# Designing a nanobody against a Sutterella pyrroline-5-carboxylate reductase

How does a binder grip a surface that offers so little to hold? The site considered here, on pyrroline-5-carboxylate reductase from Sutterella, is largely helical and rich in alanine and glycine, with some larger hydrophobic side chains and a few polar or charged ones. A binder must fit this low relief while accommodating the charges.

The target sequence is: MLTIGFLGGGNMAGALIGGLLAGGPRSDLKVHVTDLHEDKLARLAALGAQTHSGVGEWAASCDLMVFAVKPQGMKTALASLMPFLNPDGAALTIAAGIEAAAYADWLNGYPLMRAMPNTPAMVGMGVSGLWIPAGISETAANAARQVLAAAGKVVEVKTEADIDLVGAIPGSGPAYVFRFMEALEKAGIKRGLPPESAHALALGTVLGAAVLADKSGEAFSKLRENVTSKGGTTAKALEVMNNRDIDGMMDEAVNAALKRTAEMKALFR

The starting binder, a 114-residue nanobody, is: QVQLVESGGGLVQAGGSLRLSCAASGSFYRIDVMGWYRQAPGKQRELVAAISRSGTTSYADSVKGRFTLSRDNAKNTVYLQMNSLKPEDTAVYYCNVWSIYDYWGQGTQVTVSS

Co-folded model of the target and the binder:
Amino acid sequence: MLTIGFLGGGNMAGALIGGLLAGGPRSDLKVHVTDLHEDKLARLAALGAQTHSGVGEWAASCDLMVFAVKPQGMKTALASLMPFLNPDGAALTIAAGIEAAAYADWLNGYPLMRAMPNTPAMVGMGVSGLWIPAGISETAANAARQVLAAAGKVVEVKTEADIDLVGAIPGSGPAYVFRFMEALEKAGIKRGLPPESAHALALGTVLGAAVLADKSGEAFSKLRENVTSKGGTTAKALEVMNNRDIDGMMDEAVNAALKRTAEMKALFR
Amino acid sequence: QVQLVESGGGLVQAGGSLRLSCAASGSFYRIDVMGWYRQAPGKQRELVAAISRSGTTSYADSVKGRFTLSRDNAKNTVYLQMNSLKPEDTAVYYCNVWSIYDYWGQGTQVTVSS
């Protein structure tokens, strides 16, 4: 029997709990969750989680406690939680912007892992980074893997700093993709496509390209070349993207996300 | 676009019954949870009942044994059978659908006279 607790019941916690309990109640797993919002707890109870209006003795039974509250409220929430934590347990934080050293200070060295899931976890297609420091028990490490794997792929990273890179690439990356789809949709509408057609064409293009890349296993440059005839319309379109320095644009975007992460870490020391 | 069509509200005498229904239509991902919330004047919105895609239910303590929630996954429709109604059940009842995001109906008035 594995017991997993969630501090916070927002969208990401819901995706993870929903994935863990997708087949209904389990005899091998018990899930606890607390959140300040009663309506969030009600839906999580319907998924099969045991819900609580606040922290309490239920936390002492948890082999793993998942920290799923926003960074701004984390220190305060953990002050309330700390007296109830299972002394033989461990924590997994999914919050951005808080270093393990800060948690160690707040929780008197309680064992802690960091993860960075991303929002496609809500449809079971997430990519999560997971950092497991030295000294974490195999039971706790496997519990963290199980939680994250319930909503997508898990990439274990070697350093805590690599979690920030996960944040800037697959963490923010869905927004970069949505922005690209929006731009392609707008280009179609400007040229007379009905809005619903432009939407379907833009969405289908990105989804189909991503699935093709995943299934083929080919390098992105090769896939691009395979759909680019010499002197064709695609070649002319790609020339514009290259002349506008798409690589530099993406580098600067990733840099901006990393810079903001550094600012957040200073705020939540 | 997700649309929620609620029906079945109205005025009923204490001890009576009503059946609410809510049909979800439009383009959406898998609906994980459907249910009903209610809000009485001057009070916060509260859960009445929720049901998962697998049929797992959650009921507010105040309605257990009196209300029954059921779900037709093929029609994306949830039904709330409300029996033994009391004046304190008087509220606007909102359909809720959880599919990646929350979607809410416009609300239907239930009034239970003493």

Residues are numbered sequentially along each chain, not by an antibody scheme. All structures and binding outcomes here are predictions, and none has been checked by experiment.

At the start, the binder's CDR1 reaches target V123 and the helix bearing A46, CDR2 lies against that same helix, and CDR3 extends from R43 to M122 and V123. Binder framework residues Y37 and R45 form a hydrogen bond and a salt bridge with target D39. Each trial mutates the best design so far and is compared with it.

## 1. S58G

For the S58G variant, the predicted binding affinity declines. Binder S58, in CDR2, rests against target A45 and A46. With glycine, the model cannot place the binder with confidence. Losing the side chain may remove a useful contact or loosen the backbone, and the mutation is dropped.

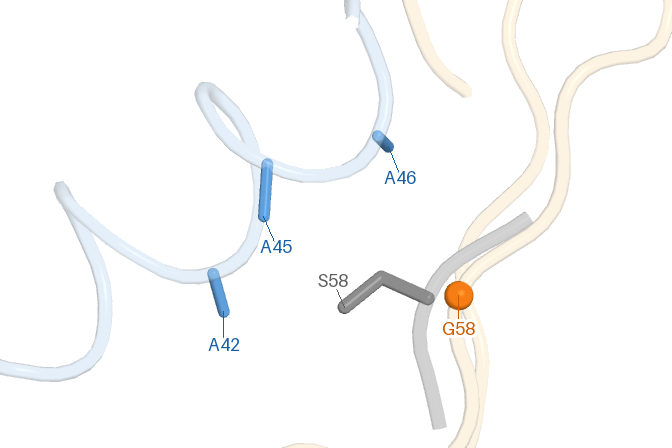
S58G near target A42, A45 and A46, with the old side chain in gray, the new residue in orange and target residues in blue. Each close-up shows one of several predicted models, with close polar atoms joined by dashes; a bond that most other predictions lack is treated as absent in the text.

## 2. Y29S

Y29S on the binder: predicted binding goes down against the best design so far. In CDR1, Y29 lies against target V123 and hydrogen-bonds to its backbone. The serine variant has no reliable bound structure. Serine keeps a hydroxyl but is probably too short either to reach that backbone or to cover the valine. Tyrosine stays.

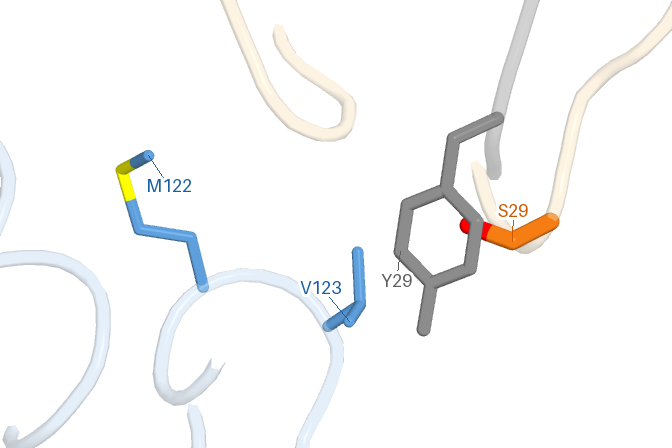
Y29S beside target M122 and V123.

## 3. S52L

Looking at S52L, the predicted verdict is strongly unfavorable. Binder S52, in CDR2, only grazes target A46, and with leucine the binding mode becomes uncertain. A light contact need not mean spare room: a bulky side chain here may hold the binder away from the helix. The mutation is discarded.

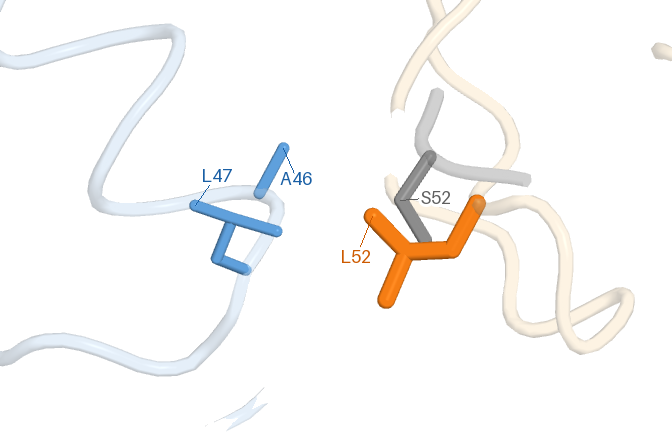
S52L near target A46 and L47.

## 4. N96S

If N96S were made, binding would probably be about the same. Binder N96, at the base of CDR3, brushes target R43, whereas serine makes no persistent contact. Elsewhere, binder V33 gains contact with R43 and binder S52 with target L47. These small shifts bring no net gain, so the starting design remains the reference.

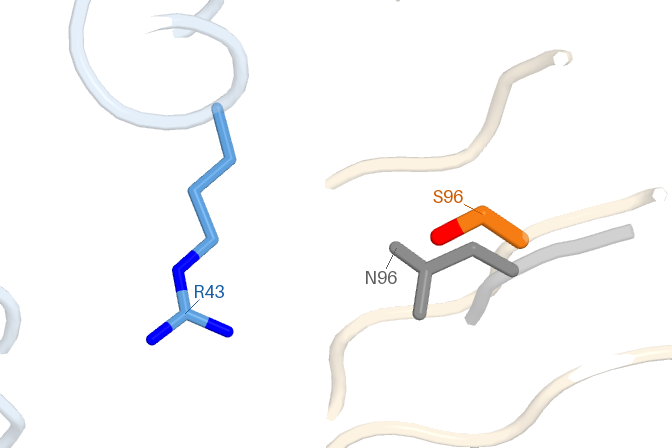
N96S near target R43.

## 5. S58V and W98K

For the variant with S58V and W98K, the predicted affinity declines sharply. Binder W98, in CDR3, spreads across target G14, R43, L44 and L47, while S58 meets A45 and A46. The double mutant yields no trustworthy complex.

Lysine gives up a broad ring and brings positive charge near target R43, which makes it a plausible culprit. However, the valine is not tested alone and may contribute. Neither mutation is kept.

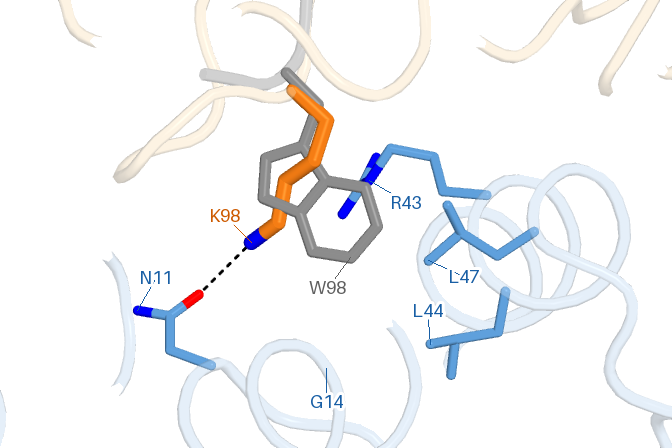
W98K among target N11, G14, R43, L44 and L47.

## 6. I100Y

I100Y on the binder: binding is predicted to fall. In CDR3, I100 touches target M122 and V123. Tyrosine keeps the methionine contact but loses the valine. A compact, branched side chain seems to fit this hydrophobic patch better than a long, flat ring does, so isoleucine stays.

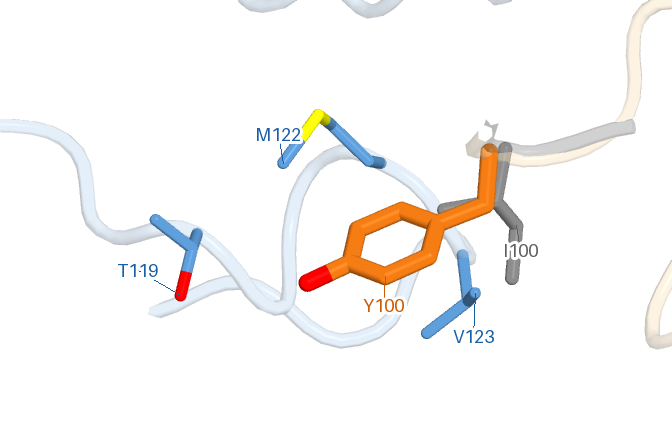
I100Y near target T119, M122 and V123.

## 7. Y29F and S52G

Looking at Y29F with S52G, the predicted verdict is favorable. Binder F29 still covers target V123, although without a hydroxyl it loses the hydrogen bond to the backbone. Binder G52 skims target A46, much as serine does.

Together with trial 2, this suggests that the ring at position 29 matters more than its hydroxyl. Glycine may ease the fit against the helix, but no new contact explains the gain, and neither mutation can claim it alone. Both are carried forward.

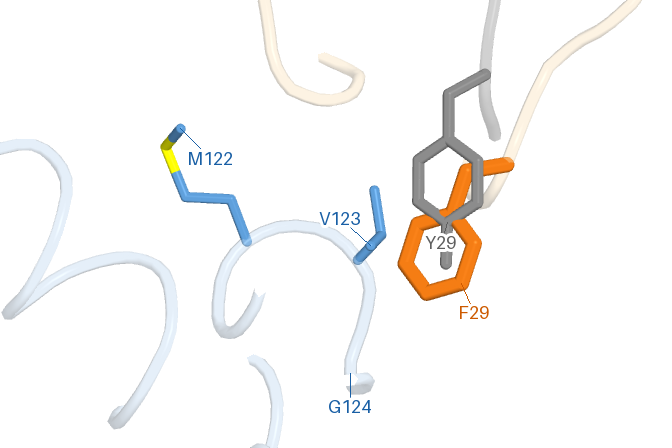
Y29F beside target M122, V123 and G124.

## 8. D102F

If D102F were made, binding would probably be severely compromised. Binder D102, in CDR3, forms a salt bridge with target R43, and the phenylalanine variant cannot be positioned reliably. An aromatic ring can stack against arginine, but it cannot balance the charge. The ion pair appears to be an anchor, and aspartate is retained.

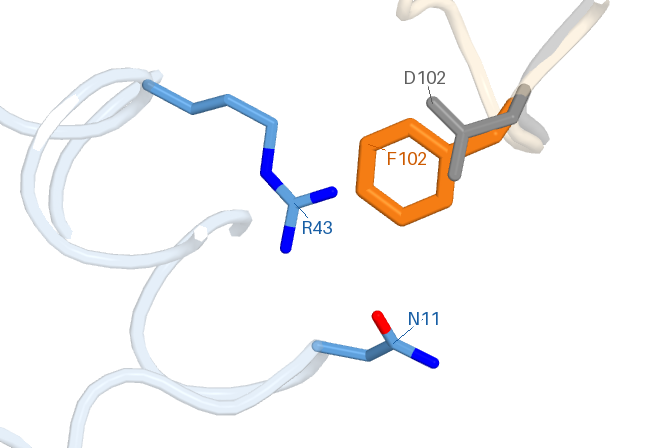
D102F near target N11 and R43.

## 9. S54T and T56V

For the variant with S54T and T56V, the predicted affinity improves. Both positions are in CDR2. Binder S54 has only glancing contact with target G24 and P25, whereas threonine settles against G24. Valine at binder position 56 keeps threonine's contact with target A46 and adds P25.

One mutation adds a methyl group and the other swaps a hydroxyl for a methyl. Such small nonpolar additions plausibly suit a surface of glycine, proline and alanine. The credit belongs to the pair, and both enter the best design so far.

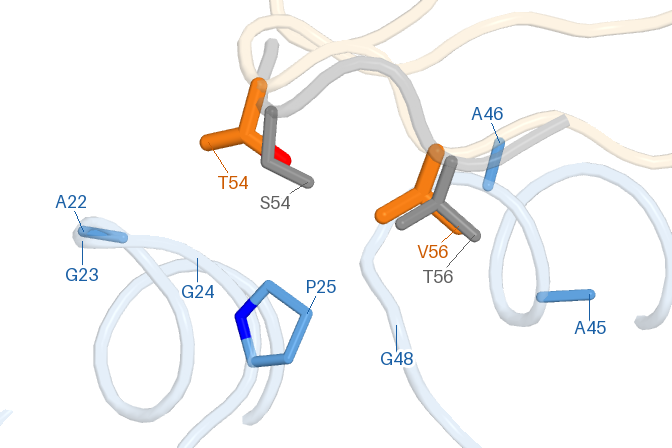
T56V and S54T facing target A22, G23, G24, P25, A45, A46 and G48.

## 10. S58N

S58N on the binder: predicted binding is essentially flat. In the current design, binder S58 sits at the fringe of target A42 and A45. Asparagine makes firmer contact with A45, to no evident benefit. The position tolerates a somewhat larger polar group, but serine is kept.

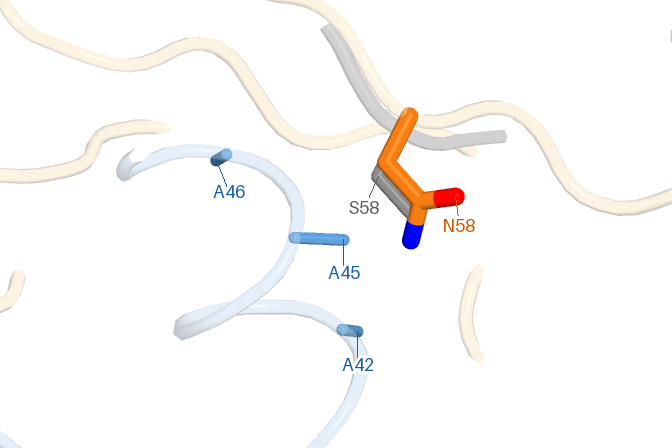
S58N near target A42, A45 and A46.

## 11. V56I and S58Y

Looking at V56I with S58Y, the predicted verdict is neutral. Binder I56 meets target P25 and A46, just as valine does. Binder Y58 replaces serine's faint contacts with a hydrogen bond to target E38 and close contact with A42.

A new hydrogen bond need not help, since both partners must give up water to form it. The two mutations could also offset each other. Neither is adopted.

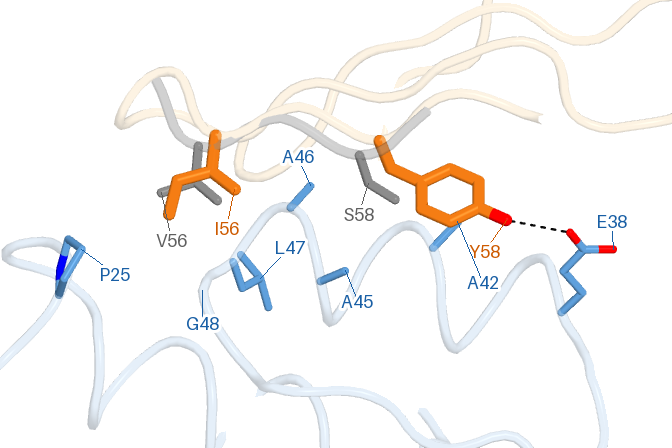
V56I and S58Y near target P25, E38, A42, A45, A46, L47 and G48.

## 12. F29T and D102F

If F29T and D102F were made together, binding would probably be much weaker. They remove the binder's ring over target V123 and its salt bridge to target R43, and no dependable binding mode emerges. D102F alone gives a large predicted loss in trial 8, so this result says little about threonine at position 29. Both are dropped.

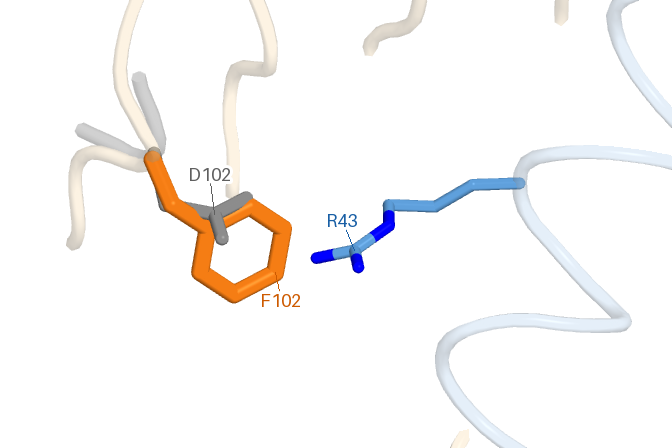
D102F beside target R43.

## 13. V33I and T54S

For the variant with V33I and T54S, the predicted affinity declines. Binder V33, in CDR1, contacts target R43, A46 and L47, while isoleucine keeps only the latter two. Returning binder position 54 to serine reduces a snug contact with target G24 to a light touch on G24 and P25. Either loss could be responsible, so V33 and T54 both remain.

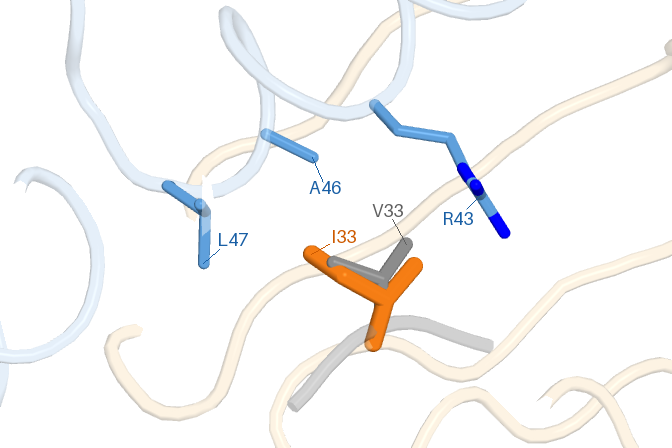
V33I against target R43, A46 and L47.

## 14. G52D

G52D on the binder: predicted binding drops steeply. Binder G52 lies just within reach of target A46, and with aspartate the model finds no convincing placement. The alanine offers no partner for a charge. Since leucine also fares badly here, the simplest inference is that there is room only for a very small residue. Glycine stays.

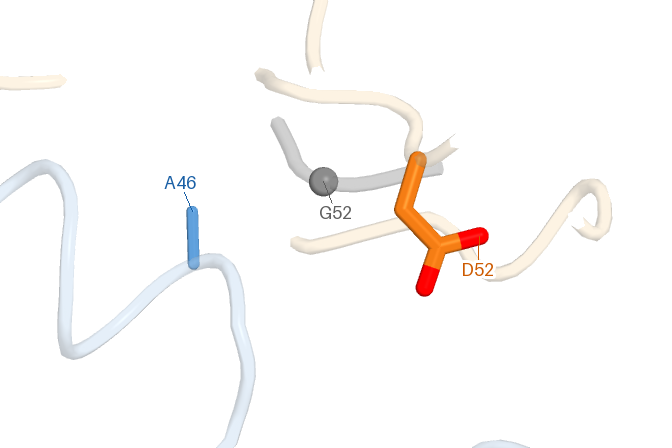
G52D beside target A46.

## 15. R30G

Looking at R30G, the predicted verdict is favorable. Binder R30, in CDR1, has no lasting contact with the target, and glycine only brushes target M122 and V123. The larger changes occur elsewhere: binder I31 now lies against target G14 and A15, and binder S58 hydrogen-bonds to the backbone of target A42.

Removing the long, charged side chain, or freeing the backbone, may let CDR1 settle closer and the whole binder adjust. A residue can thus shape an interface without being part of it. The mutation is kept.

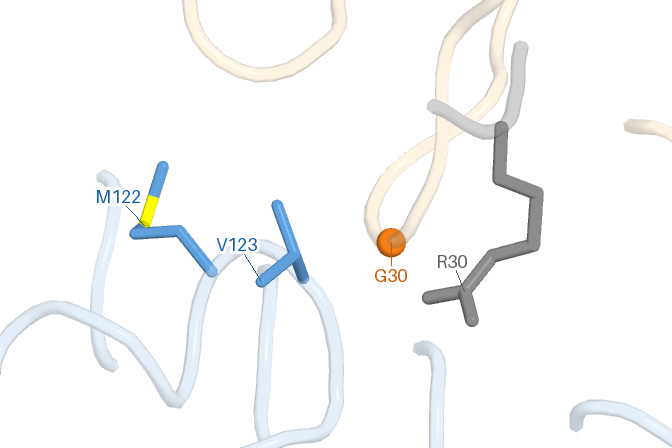
R30G near target M122 and V123, with the old binder superimposed on the new pose.

## The final design

The best design overall carries Y29F, R30G, S52G, S54T and T56V. It is predicted to bind far better than the starting nanobody, and its interface is modelled with confidence.

Its sequence is: QVQLVESGGGLVQAGGSLRLSCAASGSFFGIDVMGWYRQAPGKQRELVAAIGRTGVTSYADSVKGRFTLSRDNAKNTVYLQMNSLKPEDTAVYYCNVWSIYDYWGQGTQVTVSS

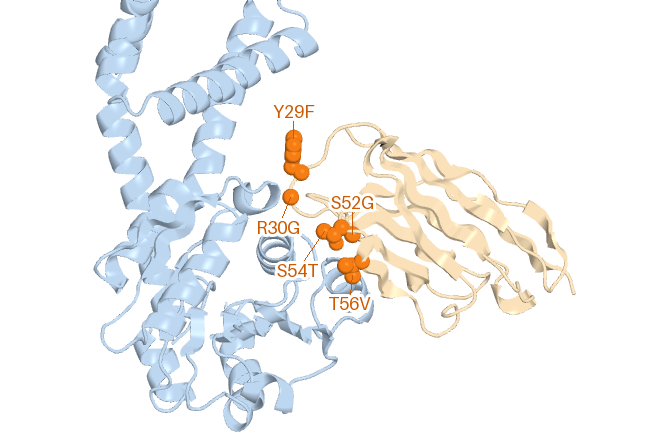
The whole final complex, with the target in pale blue, the binder in pale orange and side chains that differ from the start as orange spheres.

## What this target wants

The predictions favor an acidic residue at binder position 102, paired with target R43, and a broad aromatic side chain at 98. In the final model, W98 covers target G14, R43, L44 and L47 and hydrogen-bonds to N11, although it is never mutated alone. Target V123 appears best served by a ring at binder position 29 and a branched aliphatic residue at 100.

Around these positions, the models favor compact, mostly nonpolar contacts. Binder I31 meets target N11, G14 and A15, binder V33 meets target A46 and L47, and binder T54 and V56 meet target G24 and A46, respectively. The binder's framework L47 rests against target D39 and A42. Binder S58 hydrogen-bonds to the backbone of A42, though larger polar residues seem tolerable there. Glycine is favored over arginine at binder position 30, and a very small residue is favored at 52.

On the binder, the predictions argue against bulk or charge at 52, loss of the acid at 102, serine at 29, glycine at 58 and tyrosine at 100. Overall, they favor a close fit to the shallow surface, with a charged partner for the target's arginine.